# Reshaping a minibinder against a STAS-like domain

The starting design was a helical minibinder of 75 residues, set against the strands and neighbouring helices of a STAS-like domain-containing protein from Bacillaceae. All structures and outcomes here were computed rather than measured, with each change judged by comparing predicted interfaces.

Target sequence: MGRLVKLHIKDYVDQVYSNDDGVVIYQRLKNELENSNKVSVSFQDIKALNSSFINSAFVELLNDYDFQFIKENLSFVDSTKAINNTIKSRFSFEIDERKQYV

Starting design: MSRREARRRARRALRRVNEEFAPLGLVLTEAEIDEVADLFVDGHSDDEITEWVMVNARGGYLKSGALLEELREEV

Here is the predicted structure of the unmutated complex.
């Protein structure tokens, strides 16, 4: 089993609004997951974000891994209720969309 | 607040998160709820609770932030 890595989003991006912001985080996550590490993603110092960031940073992982892998290897911490709701909504929507085409 | 009351509130909070995340298959068992509630009420850190969920609660790791936020609001 690999290590647990805490990834602070604000260490890598200044903003958390765009798809480009999310791609930076996605690439860091994918590197850790490919090295068999589990990741705890910290939203420390983030008050607001939007679905574009969530999609490109986290939901994009569904193209690389099934959802069972994601929910066992990825965690979101230091978040807010609003951030948690956005994450939940974006994963729920994407998982439902994939079921419709399978 | 007594430990018994805090634990009761913690379990209620965790069940609420279960209901919210059930469509994603992110449901803690009752045993897992009991353990997380005890960890929270006994003063374990967010990182300790997150790690316990990661190791022990299959499918719960993704929602650990939501669990902790709801626990803080309810307890």
């Amino acid at each position: 089993m690999g290590r647990l890595v805490k990834l602070h989003i604000k260490d890598y991006v200044d903003q958390v609004y765009s798809n480009d912001d999310g791609v930076v985080i996605y690439q860091r996550l994918k590197n850790e997951l490919e090295n068999s590490n589990k990741v705890s993603v910290s939203f420390q110092d983030i008050k607001a974000l939007n679905s574009s960031f969530i999609n490109s940073a986290f939901v994009e992982l569904l193209n690389d891994y099934d959802f069972q892998f994601i929910k066992e290897n990825l965690s979101f911490v230091d978040s807010t209720k609003a951030i948690n709701n956005t994450i939940k909504s974006r994963f729920s929507f994407e998982i439902d969309e994939r079921k419709q085409y399978v | 607040m007594s430990r018994r009351e805090a634990r009761r509130r913690a379990r209620r909070a965790l069940r609420r998160v279960n209901e919210e995340f059930a469509p994603l298959g992110l449901v803690l068992t009752e045993a897992e709820i009991d353990e997380v509630a005890d960890l929270f009420v006994d003063g374990h850190s967010d990182d300790e609770i997150t790690e316990w969920v990661m190791v022990n609660a299959r499918g719960g790791y993704l929602k650990s932030g939501a669990l902790l936020e709801e626990l803080r609001e309810e307890v």

The binder's first helix placed Glu20, Phe21 and Leu24 around the target's Lys88. Met54, in its third helix, rested on the target's strands, while its stretch from Tyr61 to Gly65 ran beside the strand carrying Ser75 and Phe76. Glutamates in its fourth helix met the target's Lys81 and Asn84.

## 1. Alanine 66 to glutamine

Ala66, in the binder's fourth helix, only grazed the target's Asn84. With glutamine there, the candidate ranked about level with the starting design, which remained the running best.

Gln66 formed a hydrogen bond to Asn84, but the binder's Tyr61 lost several contacts, so gain and loss may have cancelled.

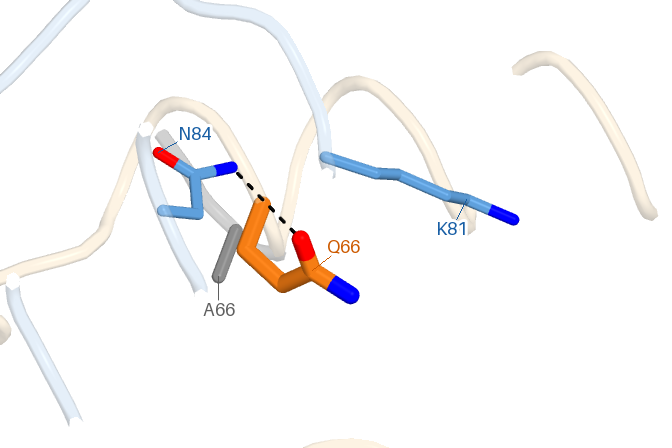
Alanine 66 to glutamine, with the old side chain in gray, the new one in orange and the target's Lys81 and Asn84 in blue. Throughout, dashed lines are the polar contacts of just the one model drawn; a bond that most other predictions lack is treated as absent in the text.

## 2. Leucine 26 to proline

Leu26 sat in the loop after the binder's first helix, against the target's Lys71. The proline candidate was predicted to bind worse.

It could not be placed on the target with confidence, leaving its contacts unknown. Proline restricts the backbone and may have distorted the loop.

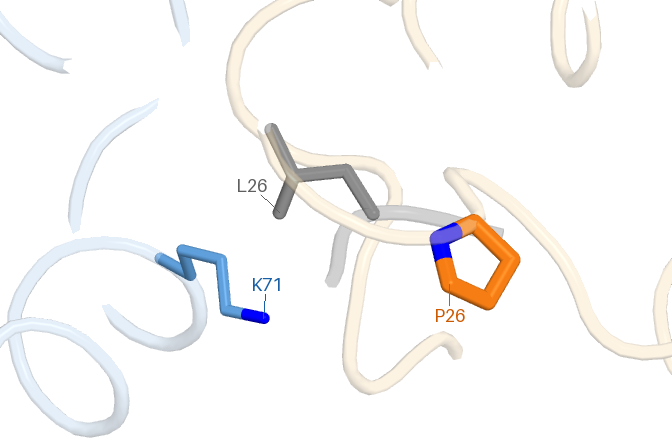
Leucine 26 to proline, shown with the target's Lys71.

## 3. Leucine 24 to tyrosine

At the end of the binder's first helix, Leu24 nestled among the target's Phe67, Lys88, Phe91 and Ser92. Tyrosine came out behind in the prediction.

No reliable bound arrangement emerged. One possibility is that a larger ring with a polar tip fitted this mostly hydrophobic patch poorly.

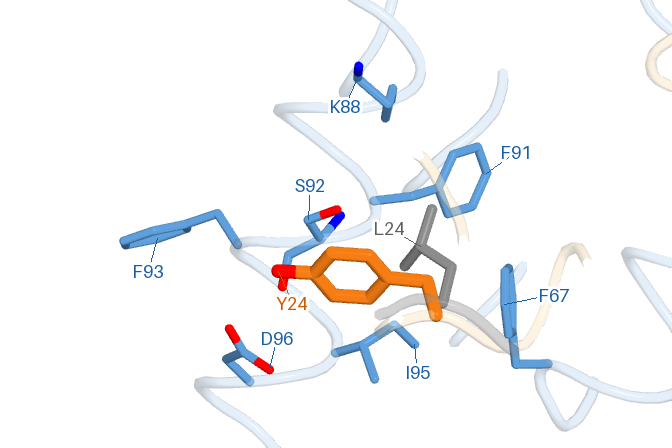
Leucine 24 to tyrosine, overlaid on the earlier design's pose near the target's Phe67, Lys88, Phe91 and Ser92.

## 4. Tyrosine 61 to histidine

The binder's loop residue Tyr61 lay against the target's Val39, Asn73, Leu74 and Ser75, and hydrogen-bonded to the backbone of Val39. Histidine left predicted binding essentially unchanged and was not kept.

His61 leaned instead on the target's Lys71 and Glu72, bonding to the latter's backbone, while its own backbone kept a hydrogen bond to Ser75. The two rings seemed to find comparable resting places.

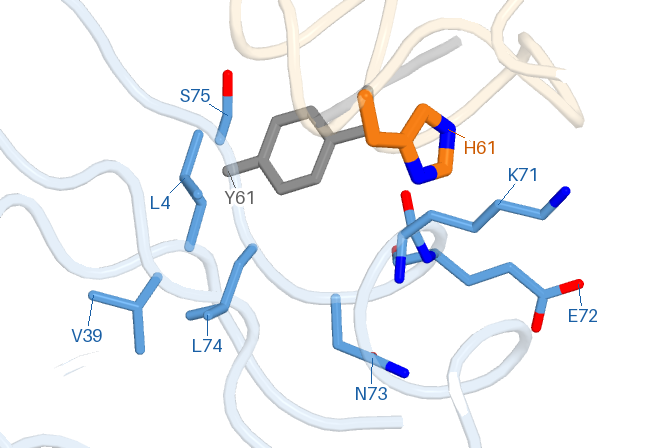
Tyrosine 61 to histidine, with the target's Val39 and Lys71 through Ser75.

## 5. Phenylalanine 21 to tyrosine

Phe21, in the binder's first helix, rested against the target's Lys88. Adding a hydroxyl to its ring was predicted to strengthen binding, and this candidate became the running best.

Tyr21 touched the same lysine, so its own contacts did not explain the gain. Elsewhere, the binder's Glu51 and Met54 gained packing against the target's strands, while its Leu24 and Tyr61 gave up some contacts. A small shift in seating may have been responsible.

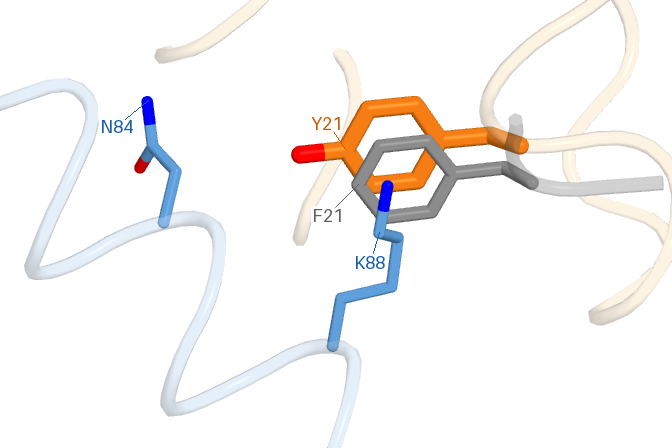
Phenylalanine 21 to tyrosine, beside the target's Asn84 and Lys88.

## 6. Methionine 54 to isoleucine

In the running best, the binder's Met54 spread across the target's Leu4, Val39, Leu74 and Ser75. The isoleucine candidate ranked lower.

Ile54 kept Leu4 and Ser75 and picked up the target's Lys38, but lost Val39 and Leu74. A shorter, branched side chain probably followed this surface less well than flexible methionine.

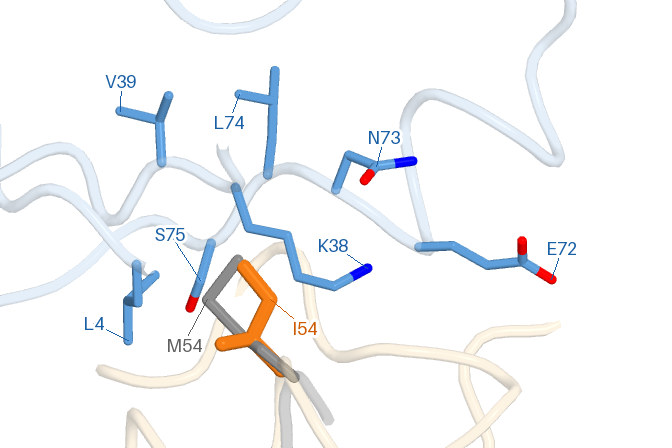
Methionine 54 to isoleucine, facing the target's Leu4, Lys38, Val39, Leu74 and Ser75.

## 7. Lysine 63 to leucine

Lys63, in the loop before the binder's fourth helix, had no consistent contact with the target. Leucine was predicted to bind far better, and it joined Tyr21 in the running best.

Leu63 settled against the target's Phe76, Asn84 and Ile87. Backbone hydrogen bonds also appeared from the binder's Glu20 and Leu62 to the target's Lys88 and Ser75, respectively. Leucine likely covered a largely hydrophobic patch where lysine's charge would have been costly to bury. A residue that touches nothing can still be within reach of useful surface.

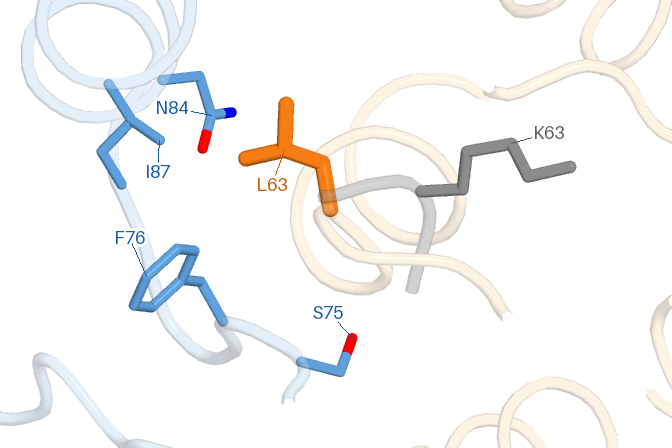
Lysine 63 to leucine, with the target's Ser75, Phe76, Asn84 and Ile87.

## 8. Glycine 60 to tryptophan

Gly60, in the same binder loop, just brushed the target's Lys71 and Glu72. The change to tryptophan was expected to reduce affinity sharply.

Trp60 found no stable partner. The binder's Tyr61 gained contacts, but its Glu20, Thr50 and Met54 lost some. Glycine permits backbone shapes that other residues resist, and the loop may have depended on that freedom.

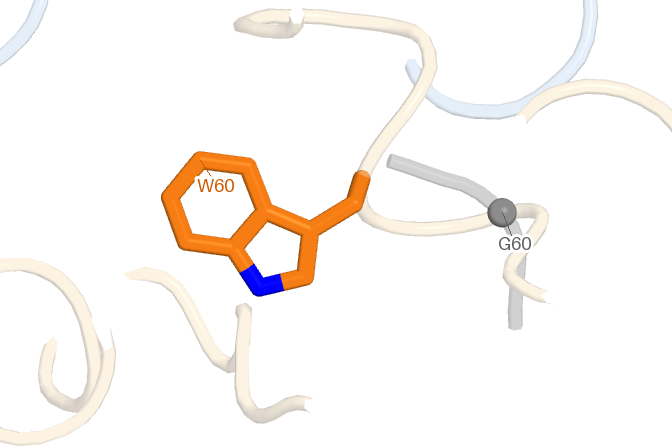
Glycine 60 to tryptophan, with the old binder overlaid on the new pose and no target residue close enough to draw.

## 9. Leucine 24 to tyrosine, in a new background

With Tyr21 and Leu63 now present, the binder's Leu24 contacted the target's Phe67, Lys88, Phe91 and Ser92. Tyrosine here fell far behind the running best in the prediction.

Tyr24 retained Lys88 and Ser92 but lost both phenylalanines, and the backbone hydrogen bond from the binder's Glu20 to Lys88 disappeared. Together with candidate 3, this suggested that leucine fitted against the aromatic pair in a way tyrosine could not.

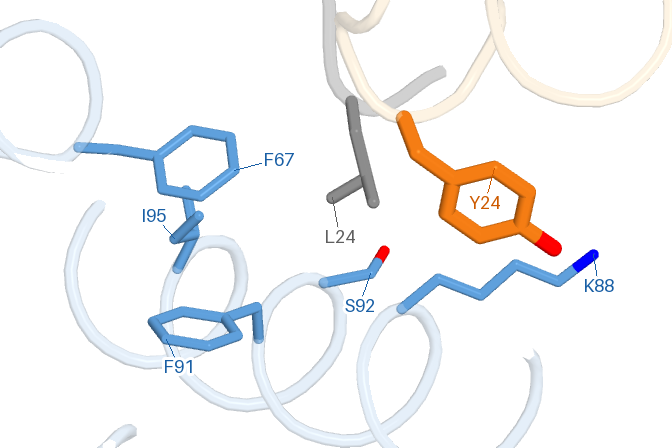
Leucine 24 to tyrosine, shown with the target's Phe67, Lys88, Phe91 and Ser92.

## 10. Glycine 60 to leucine

This candidate put leucine in place of the binder's Gly60, at the fringe of the target's Lys71 and Glu72. It ranked much lower.

Leu60 only skimmed Lys71. The binder's Tyr61 again gained contacts, while its Thr50 and Glu51 lost their packing on the target's strands. Two quite different side chains had now brought large setbacks, which pointed to a need for glycine's flexibility or small size.

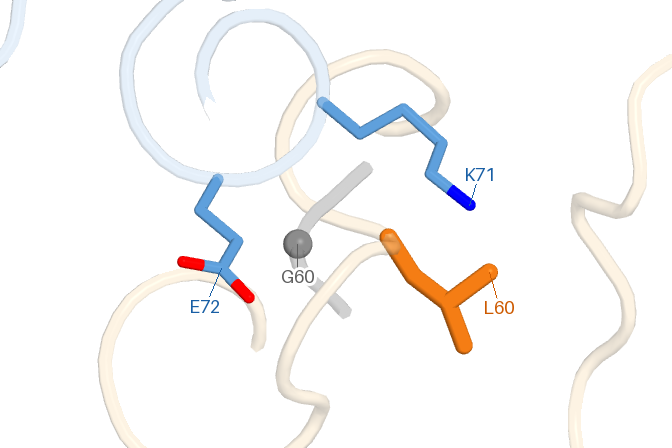
Glycine 60 to leucine, near the target's Lys71 and Glu72.

## 11. Glutamate 69 to lysine

From the binder's fourth helix, Glu69 lay against the target's Lys81 and hydrogen-bonded to Asn84. Reversing its charge was predicted to weaken binding greatly.

Lys69 made only glancing contact with the target's Ser79 and Lys81. The bond to Asn84 was gone, as was the salt bridge from the binder's Glu73 to Lys81. Repulsion between the lysines plausibly unsettled this whole polar patch.

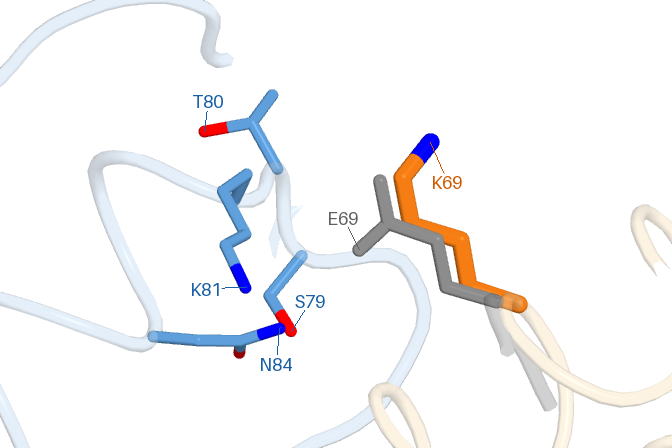
Glutamate 69 to lysine, with the target's Ser79, Thr80, Lys81 and Asn84.

## 12. Glycine 25 to glutamate

Gly25, just past the binder's first helix, scarcely reached the target's Lys71. The prediction put the glutamate candidate behind the running best.

Glu25 did form a salt bridge with Lys71, so the contacts did not account for the result. Glycine often enables the turn at a helix end, and losing it may have cost more than the charge pair returned.

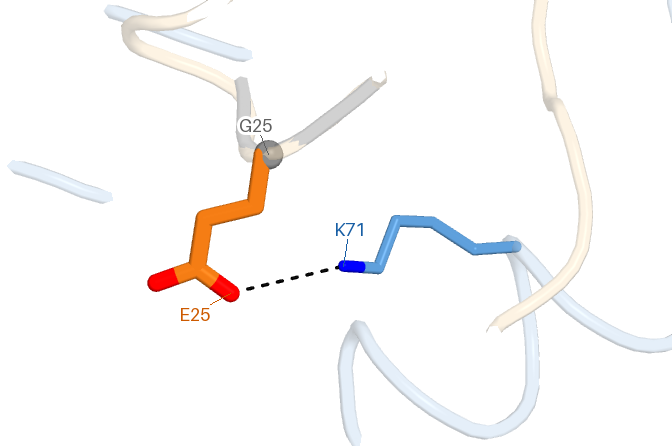
Glycine 25 to glutamate, beside the target's Lys71.

## 13. Serine 64 to alanine

At the start of the binder's fourth helix, Ser64 hydrogen-bonded to the target's Ser75 through its side chain, and to Ser75 and Phe76 through its backbone. Alanine came out ahead in the prediction and was carried forward with Tyr21 and Leu63.

Ala64 kept the backbone bonds and added no new contact. The hydroxyl was apparently dispensable, and alanine's preference for helices may have steadied the segment without adding bulk.

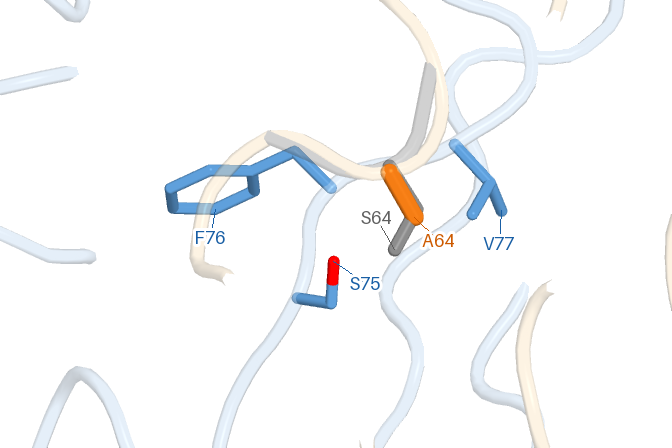
Serine 64 to alanine, alongside the target's Ser75, Phe76 and Val77.

## 14. Methionine 54 to phenylalanine

The binder's Met54 now touched the target's Leu4, Lys38, Val39, Ser40, Leu74 and Ser75. With phenylalanine, the design was predicted to bind worse.

Phe54 kept all those neighbours and added the target's Asn73, so lost contacts were not the explanation. A rigid ring may have touched the surface without fitting it as comfortably.

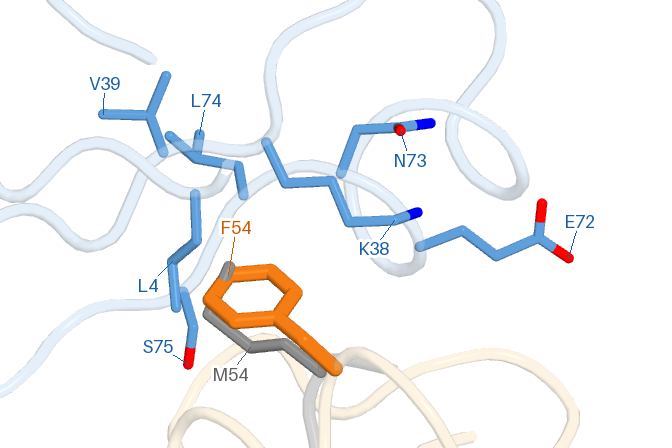
Methionine 54 to phenylalanine, facing the target's Leu4, Lys38, Val39 and Glu72 through Ser75.

## 15. Alanine 22 to arginine

Ala22, in the binder's first helix, had only marginal contact with the target's last residue, Val102. The arginine candidate ranked about the same, and the running best stood.

Arg22 was no more engaged with Val102, suggesting that this position lay too far out to matter much.

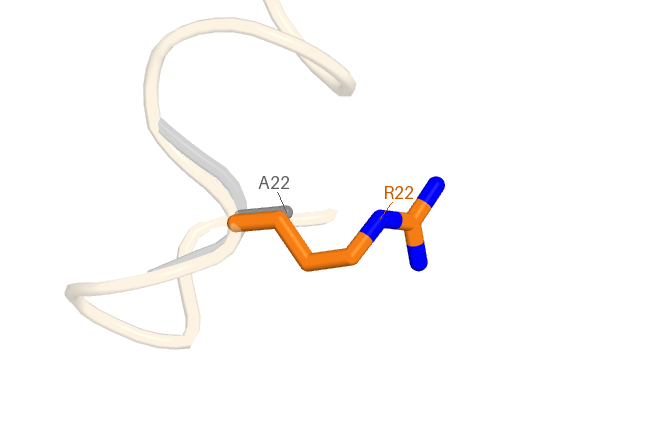
Alanine 22 to arginine, with no target residue near enough to be drawn.

## 16. Alanine 64 to histidine

The binder's Ala64 met the target's Ser75 and Phe76 through backbone hydrogen bonds. Histidine was expected to reduce affinity by a wide margin.

His64 pressed against Ser75 and bonded to it through its side chain, and the bond to Phe76 survived. However, binder positions 61 and 64 both lost their backbone bonds to Ser75, and Met54 slipped off the target's Val39 and Ser40. Despite some new contacts elsewhere, the ring probably crowded a place where the backbones needed to lie close.

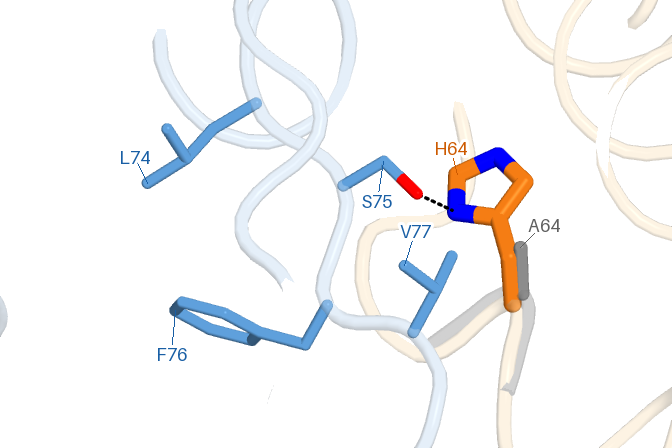
Alanine 64 to histidine, alongside the target's Leu74 through Val77.

## 17. Methionine 54 to threonine

Threonine replaced the binder's Met54, which spanned the target's Leu4, Lys38 through Ser40, Leu74 and Ser75. This change was predicted to weaken binding.

Thr54 reached only Lys38, which the binder's Val55 now touched too. Threonine was likely too short and polar to cover the same surface.

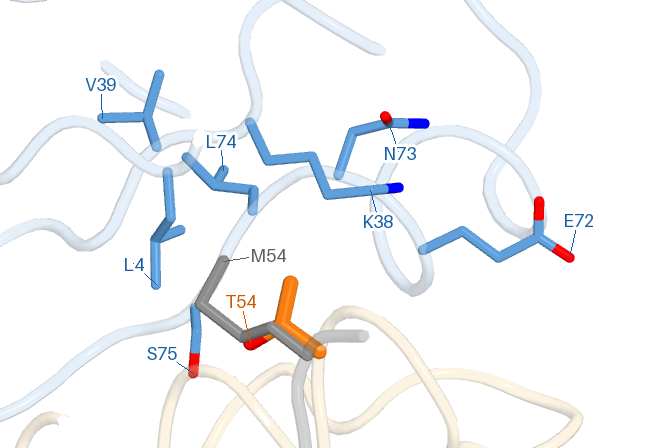
Methionine 54 to threonine, with the target's Leu4, Lys38, Val39, Leu74 and Ser75.

## The final design

The best design overall was candidate 13, combining phenylalanine 21 to tyrosine, lysine 63 to leucine and serine 64 to alanine. It ranked far higher than the start, and its interface was predicted with confidence.

Final sequence: MSRREARRRARRALRRVNEEYAPLGLVLTEAEIDEVADLFVDGHSDDEITEWVMVNARGGYLLAGALLEELREEV

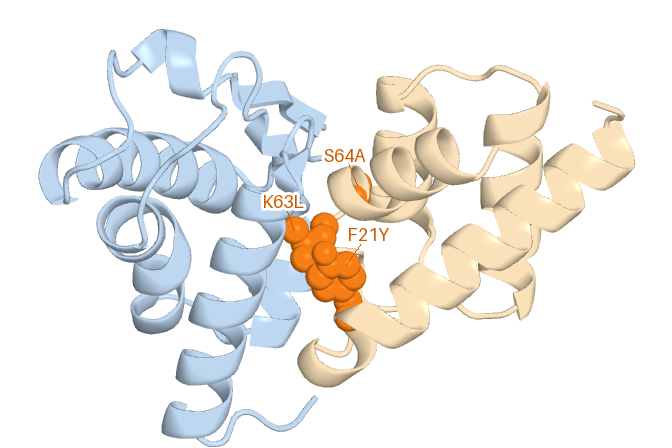
The final complex, with the target in pale blue, the binder in pale orange and the changed side chains Tyr21, Leu63 and Ala64 as orange spheres.

## What this target wants from a binder

The predictions favored backbone hydrogen bonds from binder positions 61 to 65 to the target's Ser75 and Phe76, flanked by hydrophobic packing. The binder's Leu62 lay against the target's Phe67, Leu74, Phe76 and Phe91, and its Leu63 covered the patch by Phe76 and Ile87. Position 64 did best small, with alanine ahead of serine and histidine far behind.

Around that core, the predictions preferred leucine to tyrosine at binder position 24, and tyrosine to phenylalanine at 21. At 54, long, flexible methionine outranked branched and aromatic replacements. Acidic residues in the fourth helix suited the target's Lys81, with Glu70 and Glu73 supplying the final salt bridges.

They argued against a positive charge at binder position 69, proline at 26, and replacing the loop glycines at 25 and 60. An extra hydrogen bond or salt bridge was not enough by itself: the favored designs matched side chains to the surface while preserving the backbone pairing with the target's strand.